Mutating a nanobody against a Bacteroidota UDP-glucose 4-epimerase

The target was UDP-glucose 4-epimerase from Bacteroidota, possibly a single domain of it: MKRVDATDKAKNLIQQLKEKHGDLMFYQAGGCCEGTQPQCFRKGEFYLRYKDVCIGTIEDIEFWVDKDLFEYWKHAHFELDVIDAIGAGGFSLEVPLGKTFKVNYRIFTQDEINLLDEVKLNT

The starting nanobody, numbered sequentially along its chain, was: QVQLVESGGGLVRTGGSLRLSCAASGSISDINIAKWYRQAPGLQREWIATIFSDGSTEYASSVEGRFTGSRENEETVYLYLNNLEPEDTAVYYCEVLLREYLSSYWGQGTQVTVSS

All structures and outcomes described here were computed, and no affinity was measured.

The first mutant carried V96L in CDR3, where valine only grazed the target's Phe91. The mutation was predicted to diminish binding sharply, and the starting design remained the template. The mutant could not be placed reliably on the target. So marginal a contact does not explain the loss, though leucine may have disturbed the loop.

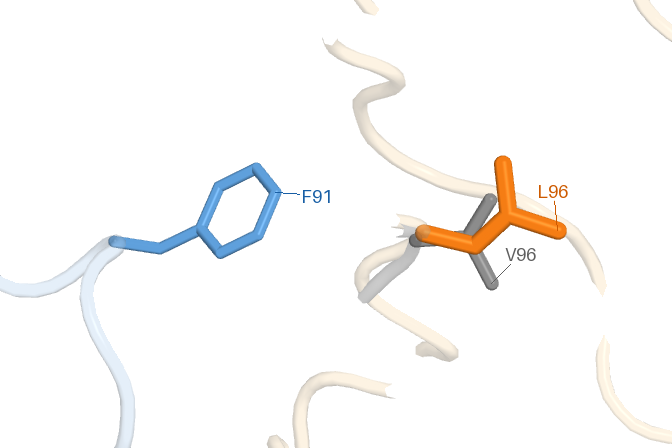
V96L beside target Phe91, with the old side chain in gray, the new one in orange and target residues in blue. Throughout, dashed lines are the polar contacts of just the one model drawn; the description keeps to bonds found in a majority of the models.

E58Q altered a CDR2 glutamate that formed a salt bridge with target Arg42. A large drop in binding was predicted, with no dependable binding geometry. Glutamine is similar in size but neutral, so the charge probably mattered.

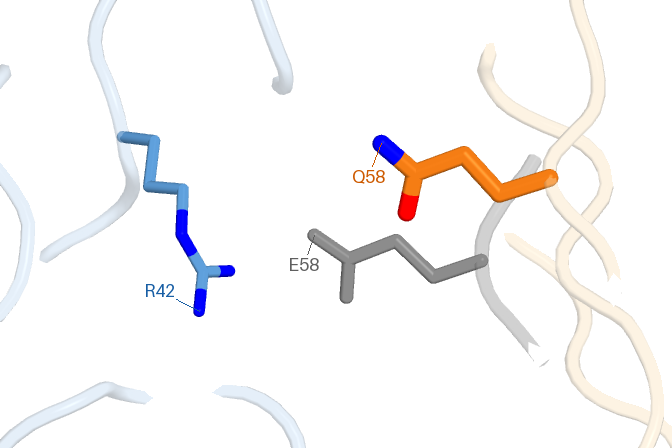
E58Q beside target Arg42.

S53P replaced a CDR2 serine that lay against target Tyr47 and hydrogen-bonded to the backbone of Glu45 and Tyr47. Predicted binding was essentially unchanged. Proline kept the Tyr47 contact without the hydrogen bonds, which were apparently dispensable.

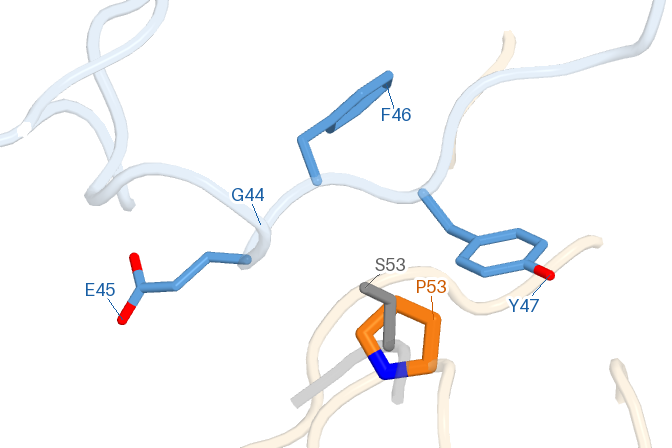
S53P with target Glu45, Phe46 and Tyr47.

L97A shortened a CDR3 leucine that nestled against the target's Phe41, Phe46 and Phe91. This was predicted to diminish binding greatly. No convincing complex emerged, plausibly because a methyl group could not fill this aromatic patch.

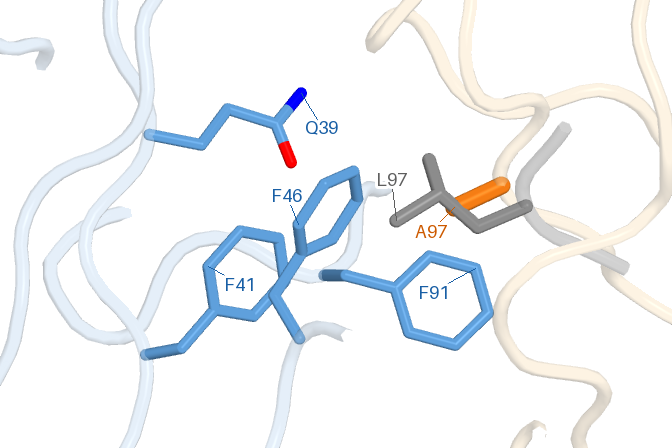
L97A with target Phe41, Phe46 and Phe91.

L97S put serine against the same phenylalanines. Predicted binding fell steeply, and the nanobody's placement was uncertain. A small, polar side chain presumably made a poor substitute for leucine's hydrophobic surface.

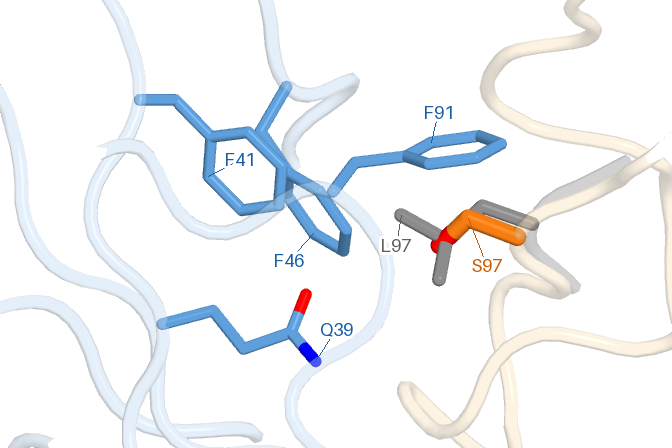
L97S with target Phe41, Phe46 and Phe91.

In CDR1, I33G removed a side chain that rested on target Phe41, Glu45 and Phe91. The mutation was predicted to diminish binding and left the docking unresolved. Glycine may have both opened a gap and loosened the loop.

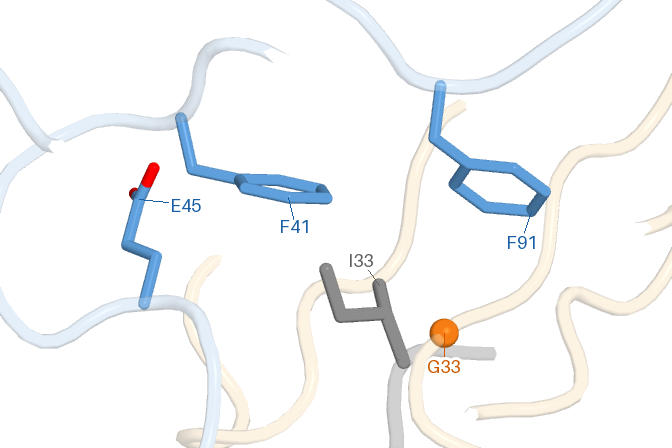
I33G with target Phe41, Glu45 and Phe91.

The next mutant combined D30Y and S53A. Asp30 in CDR1 had formed a salt bridge with target Arg49, while Ser53 had bonded to the target backbone at Glu45 and Tyr47. The pair made little difference to predicted binding. Tyr30 found no lasting partner, whereas Ala53 touched target Glu45 and hydrogen-bonded to it through its own backbone. Neither original side chain seemed essential.

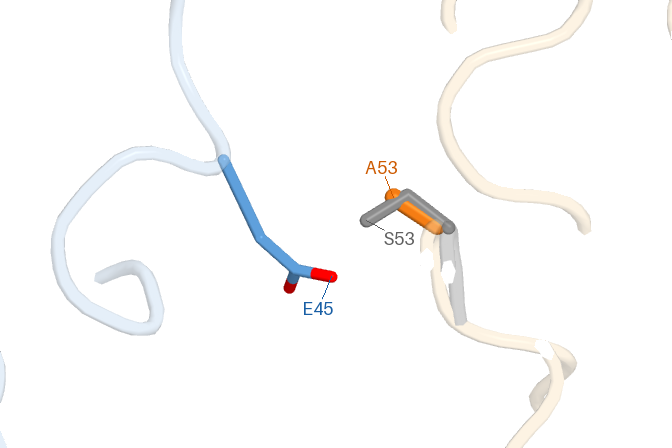
S53A beside target Glu45, with the old nanobody laid onto the new pose.

L97F and Y101P came together in CDR3, replacing the leucine among the target's phenylalanines and a tyrosine that brushed target Thr36. They were predicted to diminish binding severely, and no trustworthy arrangement was found. The phenyl ring may have crowded the patch, or proline may have bent the loop; their effects could not be separated.

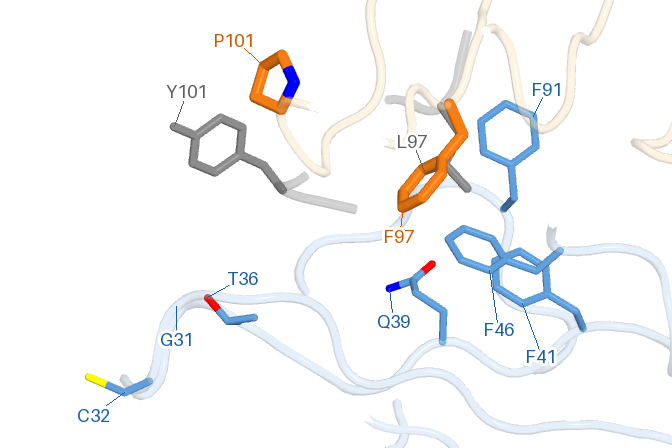
L97F and Y101P with target Thr36, Phe41, Phe46 and Phe91.

L97W offered tryptophan to target Phe41, Phe46 and Phe91 in place of leucine. Weaker binding was predicted, without a well-defined complex. The patch seemed to require a particular shape as well as hydrophobicity.

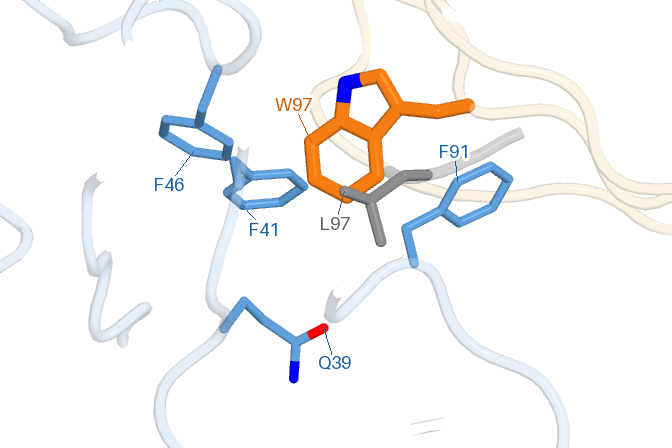
L97W with target Phe41, Phe46 and Phe91.

E95Y changed a CDR3 glutamate that leaned on target Phe91. Binding was predicted to stay about level. Tyrosine contacted target Gly90 and Phe91 and hydrogen-bonded to the Gly90 backbone, but these additions brought no evident advantage, so the mutation was not kept.

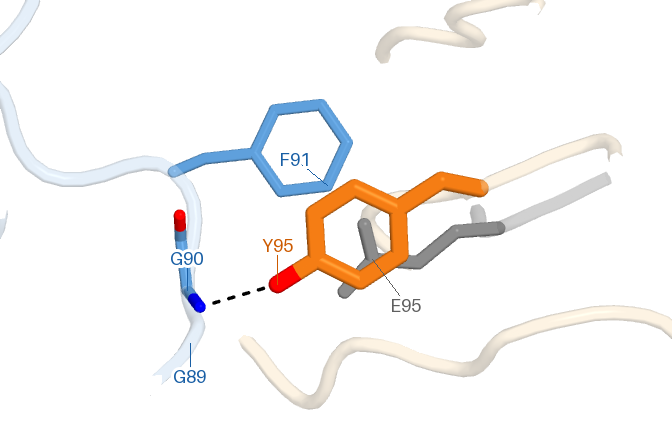
E95Y with target Gly89, Gly90 and Phe91.

L97D exchanged the leucine in the target's aromatic patch for aspartate. It was predicted to diminish binding drastically. The mutant had no credible docked position, consistent with the cost of burying a charge among phenylalanines.

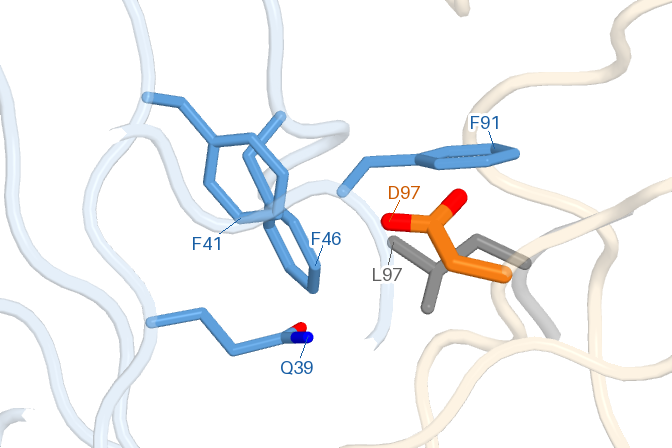
L97D with target Phe41, Phe46 and Phe91.

V96Y enlarged the valine at the fringe of target Phe91. Predicted binding declined, though less than with leucine, and the orientation was again uncertain. Extra bulk may have been unwelcome, but size alone could not explain why tyrosine cost less.

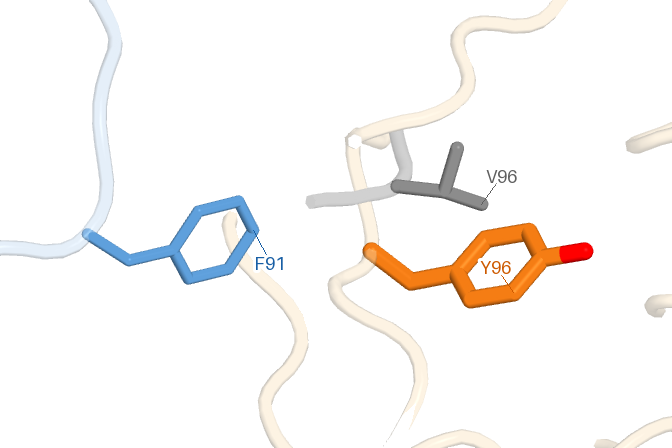
V96Y beside target Phe91.

V96S made the same lightly contacting residue small and polar. No appreciable change in binding was predicted. Serine skimmed target Phe91 as valine had, suggesting that this position needed compactness more than hydrophobicity.

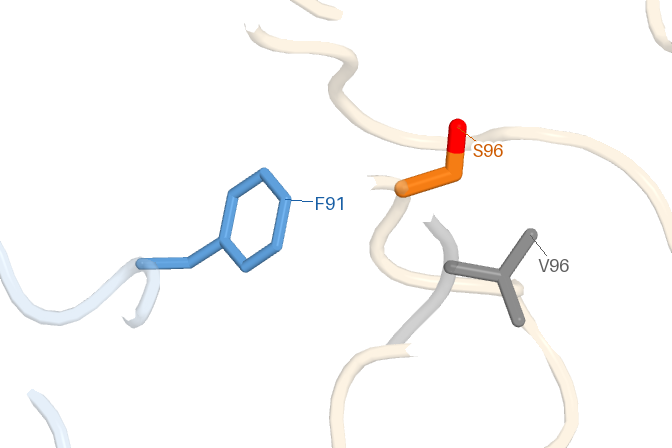
V96S beside target Phe91.

I33M was then paired with L102Q. Ile33 had contacted target Phe41, Glu45 and Phe91. Leu102 in CDR3 had lain against target Tyr27, Gln28, Ala29, Gln39 and Phe46, with a backbone hydrogen bond to Gln39. The pair was predicted to boost binding greatly, and this mutant became the template. Met33 kept isoleucine's partners, while Gln102 hydrogen-bonded to target Tyr27 and also touched Ala29, Phe46 and Arg49. The nanobody's Leu97 lost contact with target Phe41. An amide may have suited the partly polar surroundings of position 102, although this mutant alone could not apportion the credit.

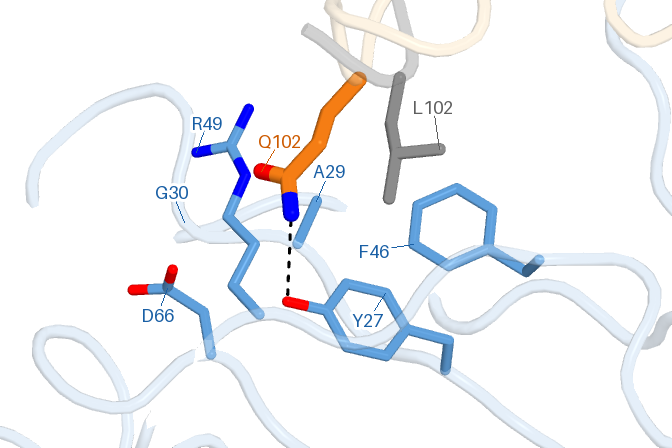
L102Q with target Tyr27, Ala29, Phe46 and Arg49, with the old nanobody laid onto the new pose.

F52K and L97D were introduced into this template, in which Phe52 of CDR2 covered target Arg42, Glu45 and Leu93, and Leu97 met target Phe46 and Phe91. A steep loss of binding was predicted. Lys52 formed a salt bridge with target Glu45 but approached the like-charged Arg42, and Asp97 retained only Phe91. The nanobody shifted, regaining the salt bridge from its Asp30 to target Arg49 but losing contact between its framework Trp47 and target Pro96. Since L97D had been very costly alone, the lysine's share was unclear.

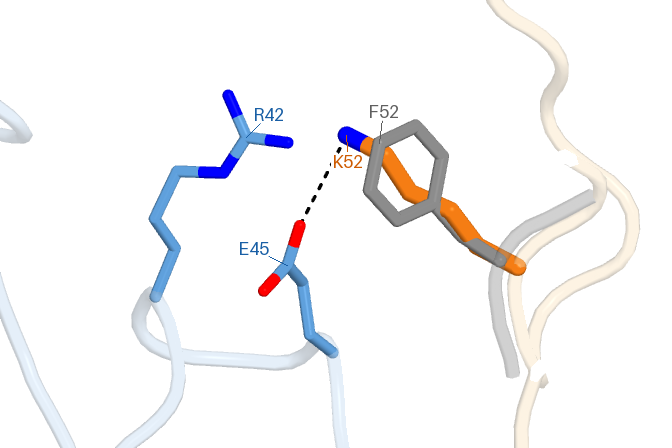
F52K with target Arg42 and Glu45, with the old nanobody laid onto the new pose.

Another mutant combined N32D and E58S. Asn32 in CDR1 had hydrogen-bonded to the backbone of target Glu45, and Glu58 in this template formed a salt bridge with target Lys20. Together the mutations were predicted to diminish binding. Asp32 only brushed target Glu45, Phe46 and Tyr47, and Ser58 scarcely reached Lys20. Either lost interaction could have been responsible, as could placing an acid near Glu45.

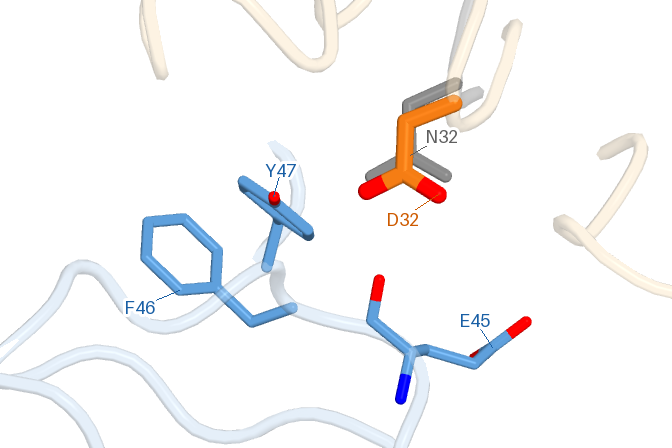
N32D with target Glu45, Phe46 and Tyr47.

N32S changed only the asparagine bonded to the target's Glu45 backbone. It was predicted to boost binding and was carried forward. Serine preserved that bond, and the nanobody's Gln102 gained hydrogen bonds to target Arg49 and the Tyr47 backbone, while its Glu95 and Trp106 lost contacts around target Gly89 and Gly90. The shorter side chain may have allowed a better seating. However, those Gln102 bonds had also appeared in the preceding mutant, so they were not a sufficient explanation.

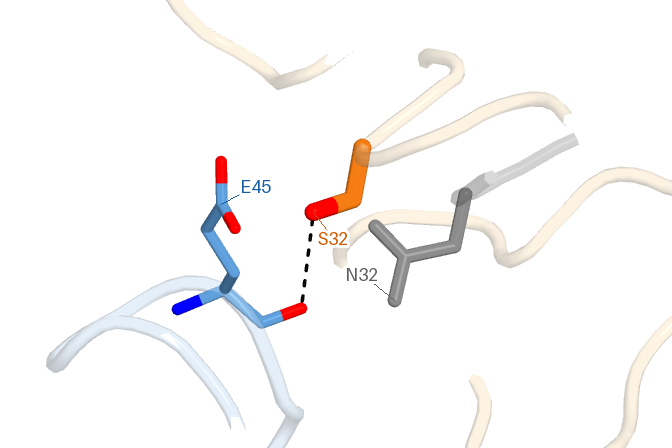
N32S beside target Glu45.

L97T replaced the leucine touching target Phe46 and Phe91 in the updated template. Predicted binding dropped. Threonine kept Phe91 but lost Phe46, probably being too short and polar to span the patch.

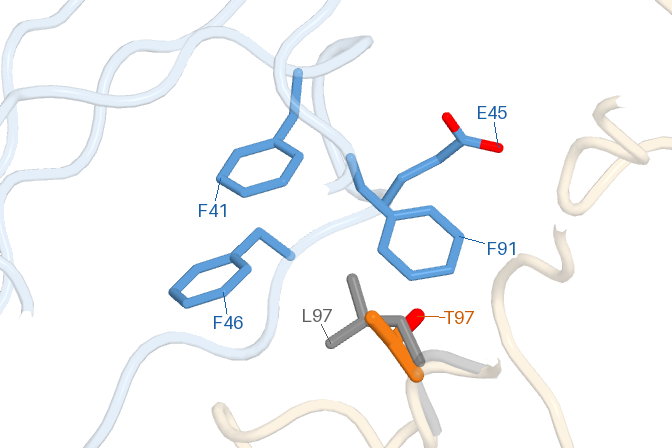
L97T with target Phe41, Phe46 and Phe91.

M33I restored isoleucine where methionine lay against target Phe41, Glu45 and Phe91. The reversal was predicted to boost binding, giving a new template. Ile33 touched only Glu45 and Phe91, while the nanobody's Leu97 again reached target Phe41. The stiffer, branched side chain may have fitted better, and the result pointed to L102Q as the likely source of the earlier joint gain.

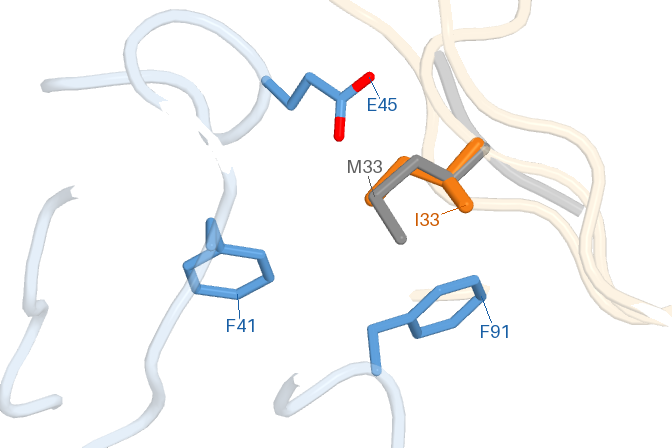
M33I with target Phe41, Glu45 and Phe91.

This mutant was the best overall, with a confidently modelled interface and predicted binding far above that of the starting design. It differed from the start only by N32S and L102Q: QVQLVESGGGLVRTGGSLRLSCAASGSISDISIAKWYRQAPGLQREWIATIFSDGSTEYASSVEGRFTGSRENEETVYLYLNNLEPEDTAVYYCEVLLREYQSSYWGQGTQVTVSS

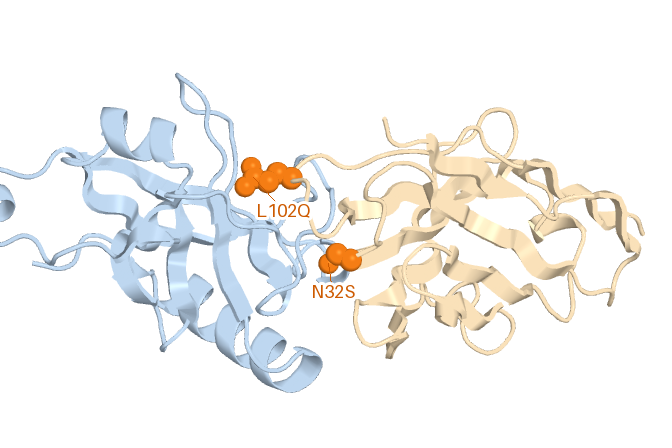
The whole final complex, with the target in pale blue, the nanobody in pale orange and side chains that differ from the start as orange spheres.

For this target, the predictions favored medium-sized, branched hydrophobic residues against the aromatic patch: Leu97 on target Phe41, Phe46 and Phe91, and Ile33 on Phe91 and Glu45. Around that core they favored neutral hydrogen-bonding side chains, with Ser32 engaging the target's Glu45 backbone and Gln102 reaching target Tyr27, Arg49, Asp52 and the Tyr47 backbone. They also supported an acid at position 58, which finally paired with target Lys20. In the final model, the nanobody's Phe52 covered target His21, Arg42, Glu45 and Leu93, and its Asp54 paired with Arg42, though neither was tested alone. Nanobody positions 53 and 95 tolerated the substitutions tried. The predictions argued against smaller, polar, charged or aromatic replacements for Leu97, glycine at 33, side chains larger than valine at 96, and removal of the charge at 58.